# Designing a minibinder against transthyretin-like protein 2

The target is transthyretin-like protein 2 from Ascaridoidea roundworms, possibly just one domain of it.

Target sequence: MNAIVSGLVVVFSMCNLVDGREQCVGASGRLLCHGMPAIGVSVILWDYDMPFKDDLMAMTMTDTHGAFTLAGSTDEYTIIEPHLAIYKKCWNANACFPDIVIEVPEEFITDGKIPWRYYQLDREICDT

Starting binder, 82 residues: RNHPNRTRRLLRMPDGIHFIALSVQRLSDDELGVSVHMADGADVTDDVVDVALDYFRDEGFELASVEERKPKKVVLRLRRIQ

Computed backbone of the complex, before any changes:
């Protein structure tokens, strides 16, 4: 029965090696600017984390049809808070701010590395 | 959704090719919390952190402490230069 103490130590070591749960999100869609494909637009998937320790999960750029697809994962102890940031104005600036930030609904969060379904985002980003 | 105290910025590296992904949270009138990544998932080197610190110094903030350092993520606390 002394193996129980050894087993407990092993369990603690195993738990310390895996400190969270793997969670993933996928998103895809088409972005338009004044009804035309929004080409070369950076889209970043962020995990909001407290207090100011946000994690970058994935990054992509829209293609010549304004289309994008991305998926990313991260290890977090609690359920992640995924957001998509869309950076339309990165052409000539040293620093770019996102034009739009969209929260991804929790039902699109999958345990593991592979999203079971993708959040669909089709959006006009150059309104007004 | 929009968090008025939190912005996410892409900062162009001096090479003109690579981007630093910054998540910036206003902690108070005098303090920022910043998470630093490379947009392409590369390691965050000391040179990358120095570029980020220079950017924030131009905005009137300097390093107070390094809160976290991982190969692909650095978390900084900054304070307003008085």
């Amino acid at each position: 029965m002394n193996a129980i103490v050894s087993g407990l130590v092993v369990v603690f070591s195993m738990c310390n090696l895996v400190d969270g749960r793997e969670q993933c999100v996928g998103a895809s869609g088409r972005l338009l600017c004044h009804g035309m494909p929004a080409i070369g637009v950076s889209v970043i998937l962020w995990d909001y984390d407290m207090p100011f320790k946000d994690d970058l999960m994935a990054m992509t750029m829209t293609d010549t049809h304004g289309a994008f697809t991305l998926a990313g994962s991260t290890d977090e102890y609690t359920i992640i808070e995924p957001h998509l940031a869309i950076y339309k104005k990165c052409w000539n600036a040293n620093a770019c701010f996102p034009d739009i930030v969209i929260e991804v609904p929790e039902e699109f969060i999958t345990d593991g590395k592979i999203p079971w379904r993708y959040y669909q985002l089709d959006r006009e980003i150059c309104d007004t | 959704r929009n968090h008025p105290n939190r912005t996410r910025r892409l900062l162009r590296m001096p090479d003109g090719i690579h981007f630093i992904a910054l998540s910036v949270q206003r902690l108070s009138d005098d303090e920022l919390g910043v998470s630093v990544h490379m947009a392409d998932g590369a390691d965050v080197t000391d040179d990358v952190v120095d570029v980020a610190l220079d950017y924030f110094r131009d905005e009137g903030f300097e390093l107070a402490s390094v809160e976290e350092r991982k190969p692909k993520k650095v978390v900084l606390r900054l304070r307003r230069i008085q």

The target's site spans strands carrying Ile44, Trp46 and Tyr87, a loop from Tyr48 to Asp54, and another from Cys90 to Pro98. Nothing here is measured: all structures and effects on binding are model predictions.

## The binder's sheet and its margins

The first mutant combines A21I and H37R. Binder Ala21 rests against target Trp46, while His37 contacts target Asp55 and Leu56, hydrogen bonding to the latter's backbone. The pair is far less likely to bind, by the model. No reliable pose emerges, and the two effects cannot be separated here.

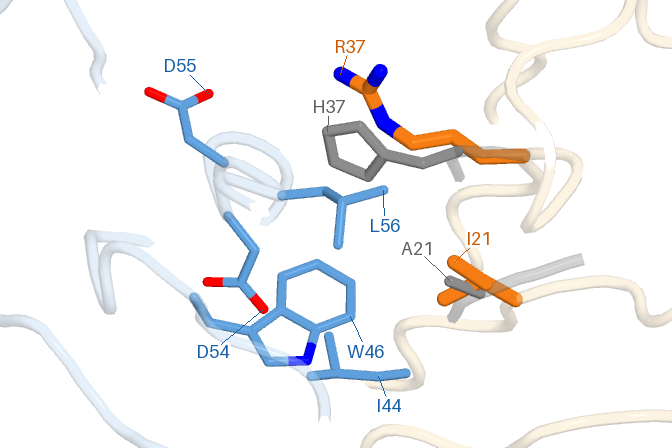
A21I and H37R near target Trp46, Asp55 and Leu56, with old side chains gray, new ones orange and target residues blue. Each close-up shows one of several predicted models, with close polar atoms joined by dashes; only those that persist from model to model count as bonds in the text.

L10M changes a first-strand leucine that lies against target Ile44, Tyr87 and Cys90 and pairs backbones with Cys96. Predicted binding is essentially unchanged. Methionine keeps all but the Cys90 contact, so a similarly sized hydrophobic side chain apparently serves.

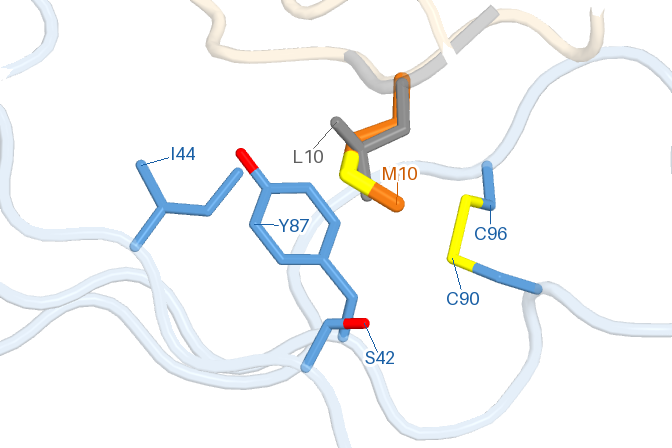
L10M beside target Ile44, Tyr87 and Cys90.

L10A shortens that same leucine, and the modelled interface deteriorates. Alanine touches target Tyr87 and Cys96 and keeps the backbone pairing, but loses Ile44 and Cys90. A methyl group probably leaves this hydrophobic patch underfilled.

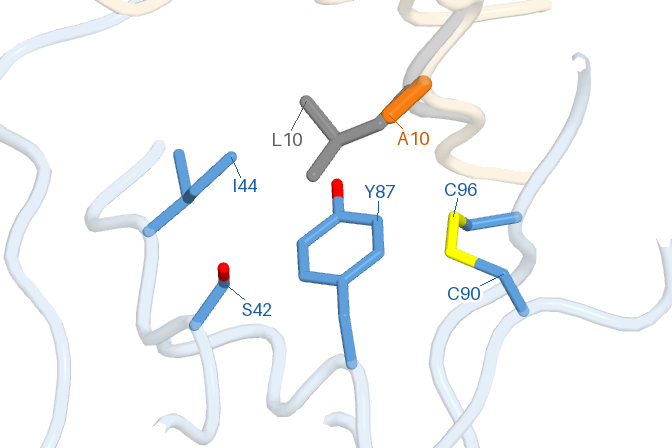
L10A with target Ile44, Tyr87 and Cys96.

R9W and A21M replace the binder residues touching target Phe97 and Trp46, respectively. Together they are computed to be strongly unfavorable. With no trustworthy pose, neither larger ring nor longer chain can be singled out.

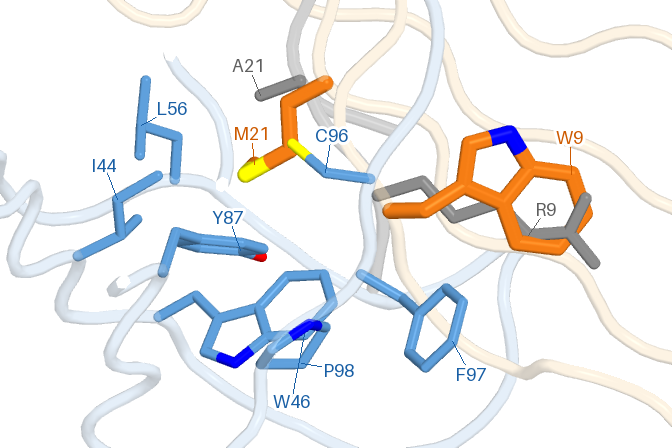
R9W and A21M near target Phe97 and Trp46.

The next mutant carries L11V and R77E, where the leucine meets target Asn94 and the arginine meets Phe52. The modelled interface holds level. Valine only grazes Asn94 and Ala95, and glutamate makes no lasting contact, suggesting that both original contacts are peripheral.

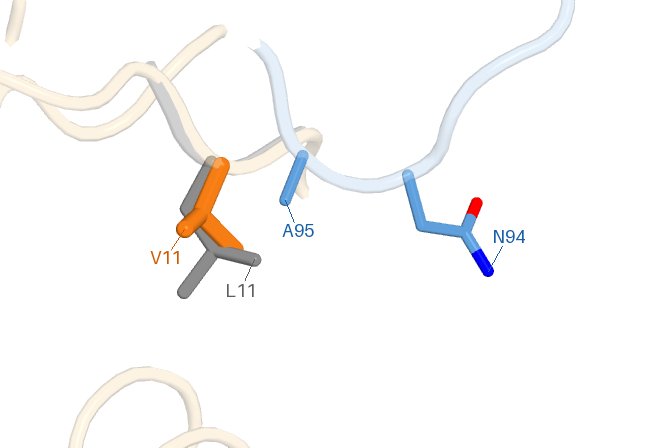
L11V beside target Asn94 and Ala95.

A21I now comes alone, replacing the methyl group against target Trp46. This mutant is predicted to bind much more weakly and has no dependable pose. The edit suffices to explain the first mutant's result, perhaps because branched isoleucine crowds the tryptophan where the proteins approach closely.

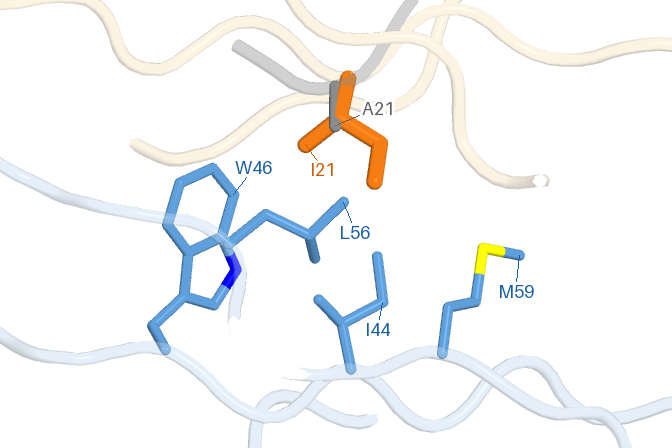
A21I near target Ile44, Trp46 and Leu56.

Pairing L10W with A21I enlarges the binder residues facing both the target's Ile44/Tyr87 patch and Trp46. Against the best design so far, still the start, it is less likely to bind, by the model. Yet a pose forms: the new tryptophan extends to target Ser42, Met59 and Trp91, and isoleucine touches Ile44 and Trp46. The extra packing may partly offset the isoleucine's cost, though L10W is never tested alone.

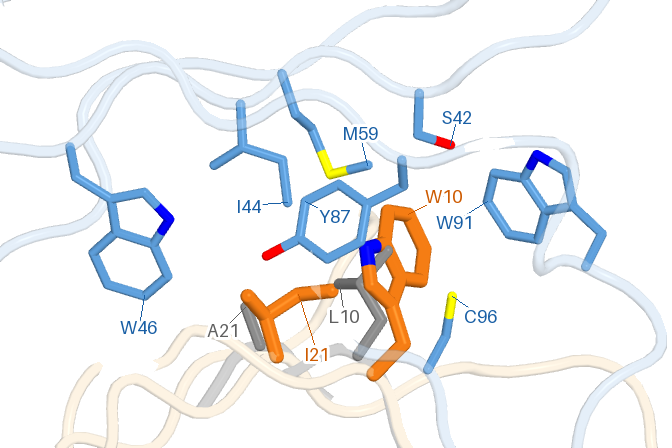
L10W and A21I among target Ile44, Trp46, Met59, Tyr87 and Trp91.

## The binder's N-terminal loop and contacts near target Asp54

R6W replaces an arginine that lies on target Tyr48, hydrogen bonds to the Pro51 backbone and forms a salt bridge with Asp54. The edit is computed to be unfavorable. Tryptophan gives up all of these and touches Phe97 instead, so this acidic loop seems to prefer a long, positive hydrogen bond donor.

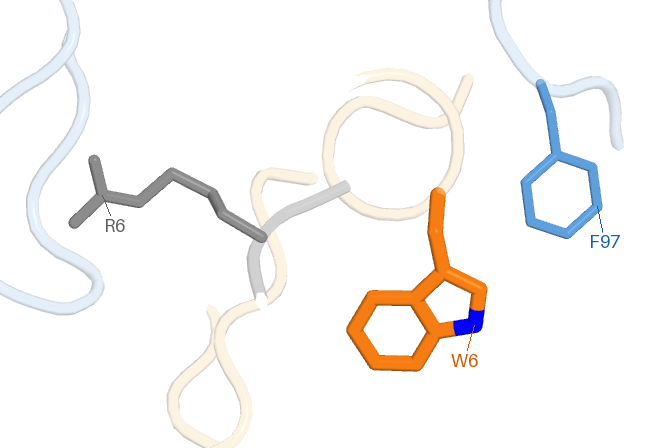
R6W near target Phe97, with the old binder laid onto the new pose.

At the binder's tip, R1F replaces an arginine that only brushes target Tyr48. Predicted affinity stays about the same. The phenylalanine gains a backbone hydrogen bond with target Val101, perhaps worth little on a flexible terminus.

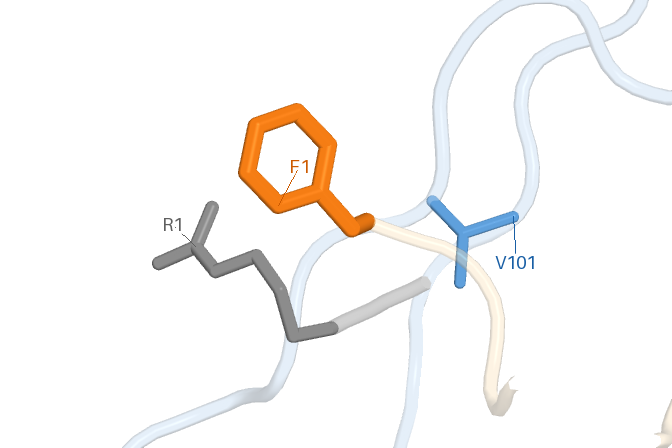
R1F beside target Val101.

R9Q removes the charge from the arginine resting on target Phe97. The model finds binding about as likely as before. Glutamine keeps the contact, which apparently needs no positive charge.

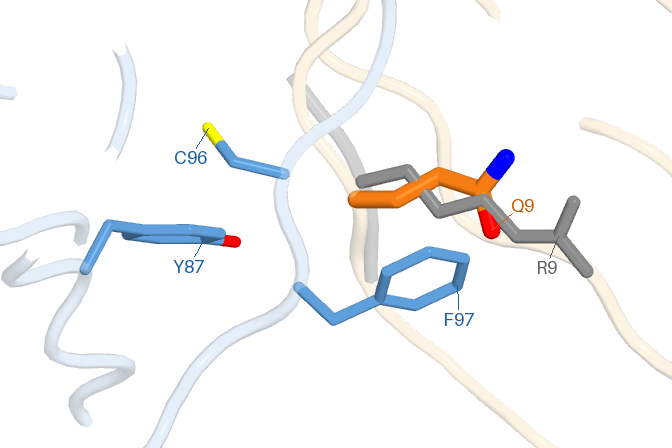
R9Q beside target Phe97.

A21G and K73R alter the alanine against target Trp46 and a lysine that contacts Lys53 and forms a salt bridge with Asp55. The modelled interface deteriorates sharply, leaving no credible pose. Glycine could loosen the strand and forfeit packing, or arginine could fit poorly, but neither edit is isolated.

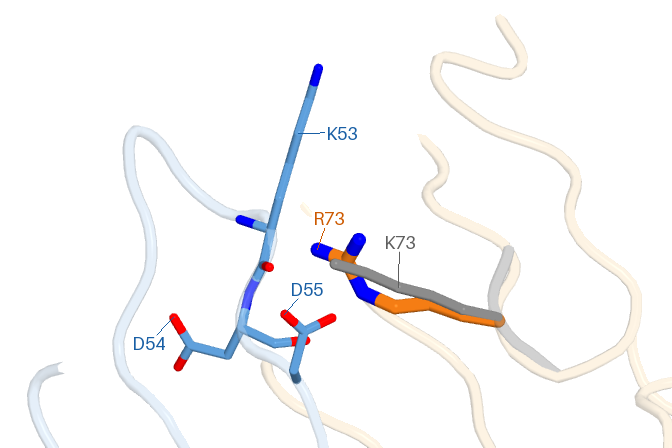
K73R near target Lys53, Asp54 and Asp55, with the mutant laid onto the earlier design's pose.

R9E reverses the charge beside target Phe97, where arginine packs, and is computed to be neutral. Glutamate also rests on the ring, again suggesting that charge matters little here.

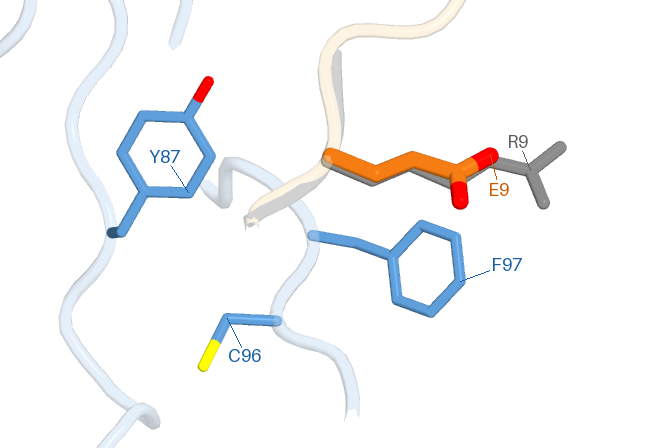
R9E beside target Phe97.

## Binder positions 8 to 10

R8F replaces a well-connected arginine, which lies on target Trp46 and Tyr48, hydrogen bonds to Tyr48, forms a salt bridge with Asp54 and bonds through its backbone to Tyr87. The mutant is predicted to bind more tightly and becomes the best design so far. Phenylalanine loses those polar bonds, keeps Trp46 and Tyr48, and adds Pro98 and Val101. A ring plausibly suits these aromatic surroundings better than a charged chain that is costly to bury.

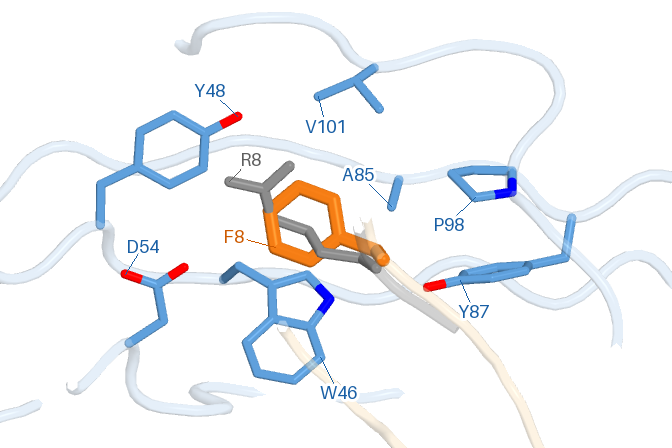
R8F among target Trp46, Tyr48, Pro98 and Val101.

F8H swaps the ring touching those same target residues for a smaller, polar one. Predicted binding scarcely moves, and phenylalanine stays. Histidine retains Trp46 and Tyr48 and trades Pro98 and Val101 for a hydrogen bond to Asp54 and a backbone bond to Tyr87. The shared advantage may be a flat ring against the target's aromatics.

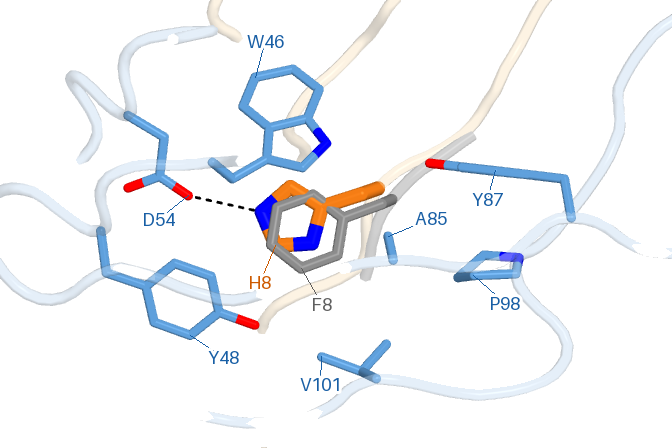
F8H near target Trp46, Tyr48, Asp54 and Tyr87.

P4S and L10M are added to the R8F design. Binder Pro4 has no stable target contact, while Leu10 now touches target Ile44, Tyr87, Cys90 and Cys96. The modelled interface improves, and both edits carry forward. Methionine makes the same contacts and serine stays clear of the target, so contacts do not explain the gain. L10M was neutral in the starting design, but that does not establish P4S as the cause.

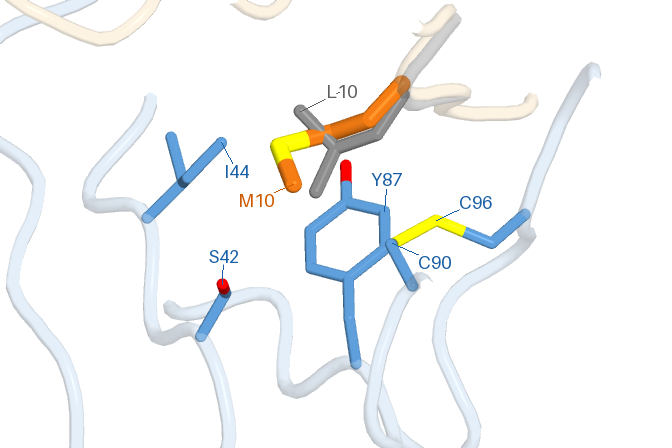
L10M beside target Ile44, Tyr87, Cys90 and Cys96.

R9P puts proline in place of the arginine on target Phe97. This mutant is more likely to bind, by the model, and is kept. Proline still touches Phe97, while binder Phe8 gains a backbone hydrogen bond to target Tyr87 and binder His37 reaches Trp46. Since glutamine and glutamate were neutral earlier, the benefit may come from stiffening the loop's backbone.

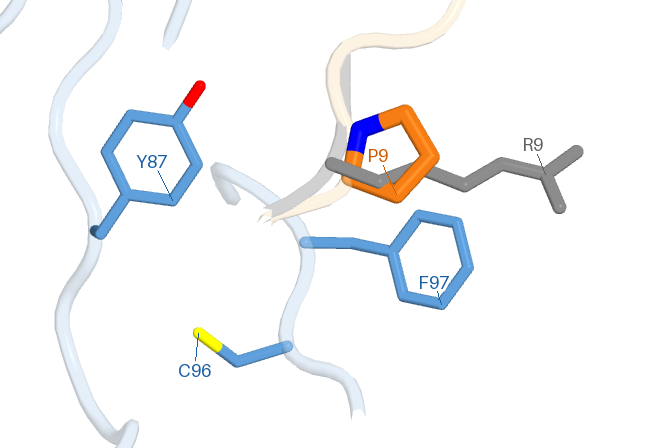
R9P near target Tyr87 and Phe97.

## The whole interface

The best design overall carries P4S, R8F, R9P and L10M. It is far more likely to bind than the start, by the model, and its interface is predicted with confidence.

Final sequence: RNHSNRTFPMLRMPDGIHFIALSVQRLSDDELGVSVHMADGADVTDDVVDVALDYFRDEGFELASVEERKPKKVVLRLRRIQ

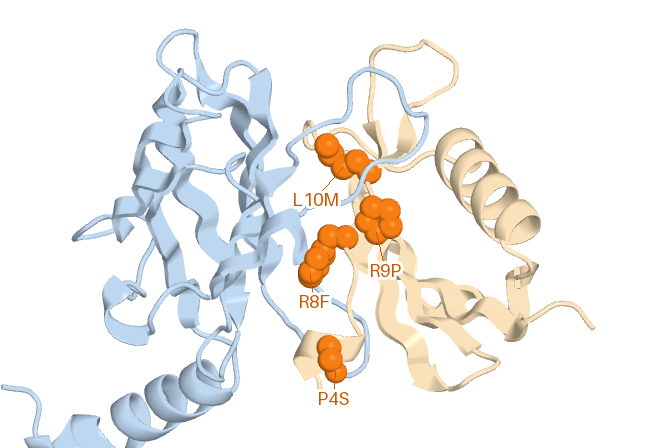
The final complex, with the target pale blue, the binder pale orange and side chains that differ from the start as orange spheres.

The predictions favor a ring at binder position 8 against target Trp46 and Tyr48, proline at 9 beside Phe97, and leucine or methionine at 10 over Ile44 and Tyr87. They also favor keeping Arg6 paired with target Asp54 and a small alanine at 21 against Trp46. Binder positions 1, 11 and 77 appear tolerant.

The modelled complex also retains backbone pairing from binder positions 10 and 12 to target Cys96 and Asn94, binder Gln25, Leu27 and Val75 around target Phe52, and binder His37 and Lys73 near target Asp55, though their individual worth is not established.

The predictions argue against trimming position 10 to alanine, replacing Arg6 with tryptophan and, above all, disturbing Ala21: isoleucine alone is very costly, and every mutant that changes this position fares worse in the model.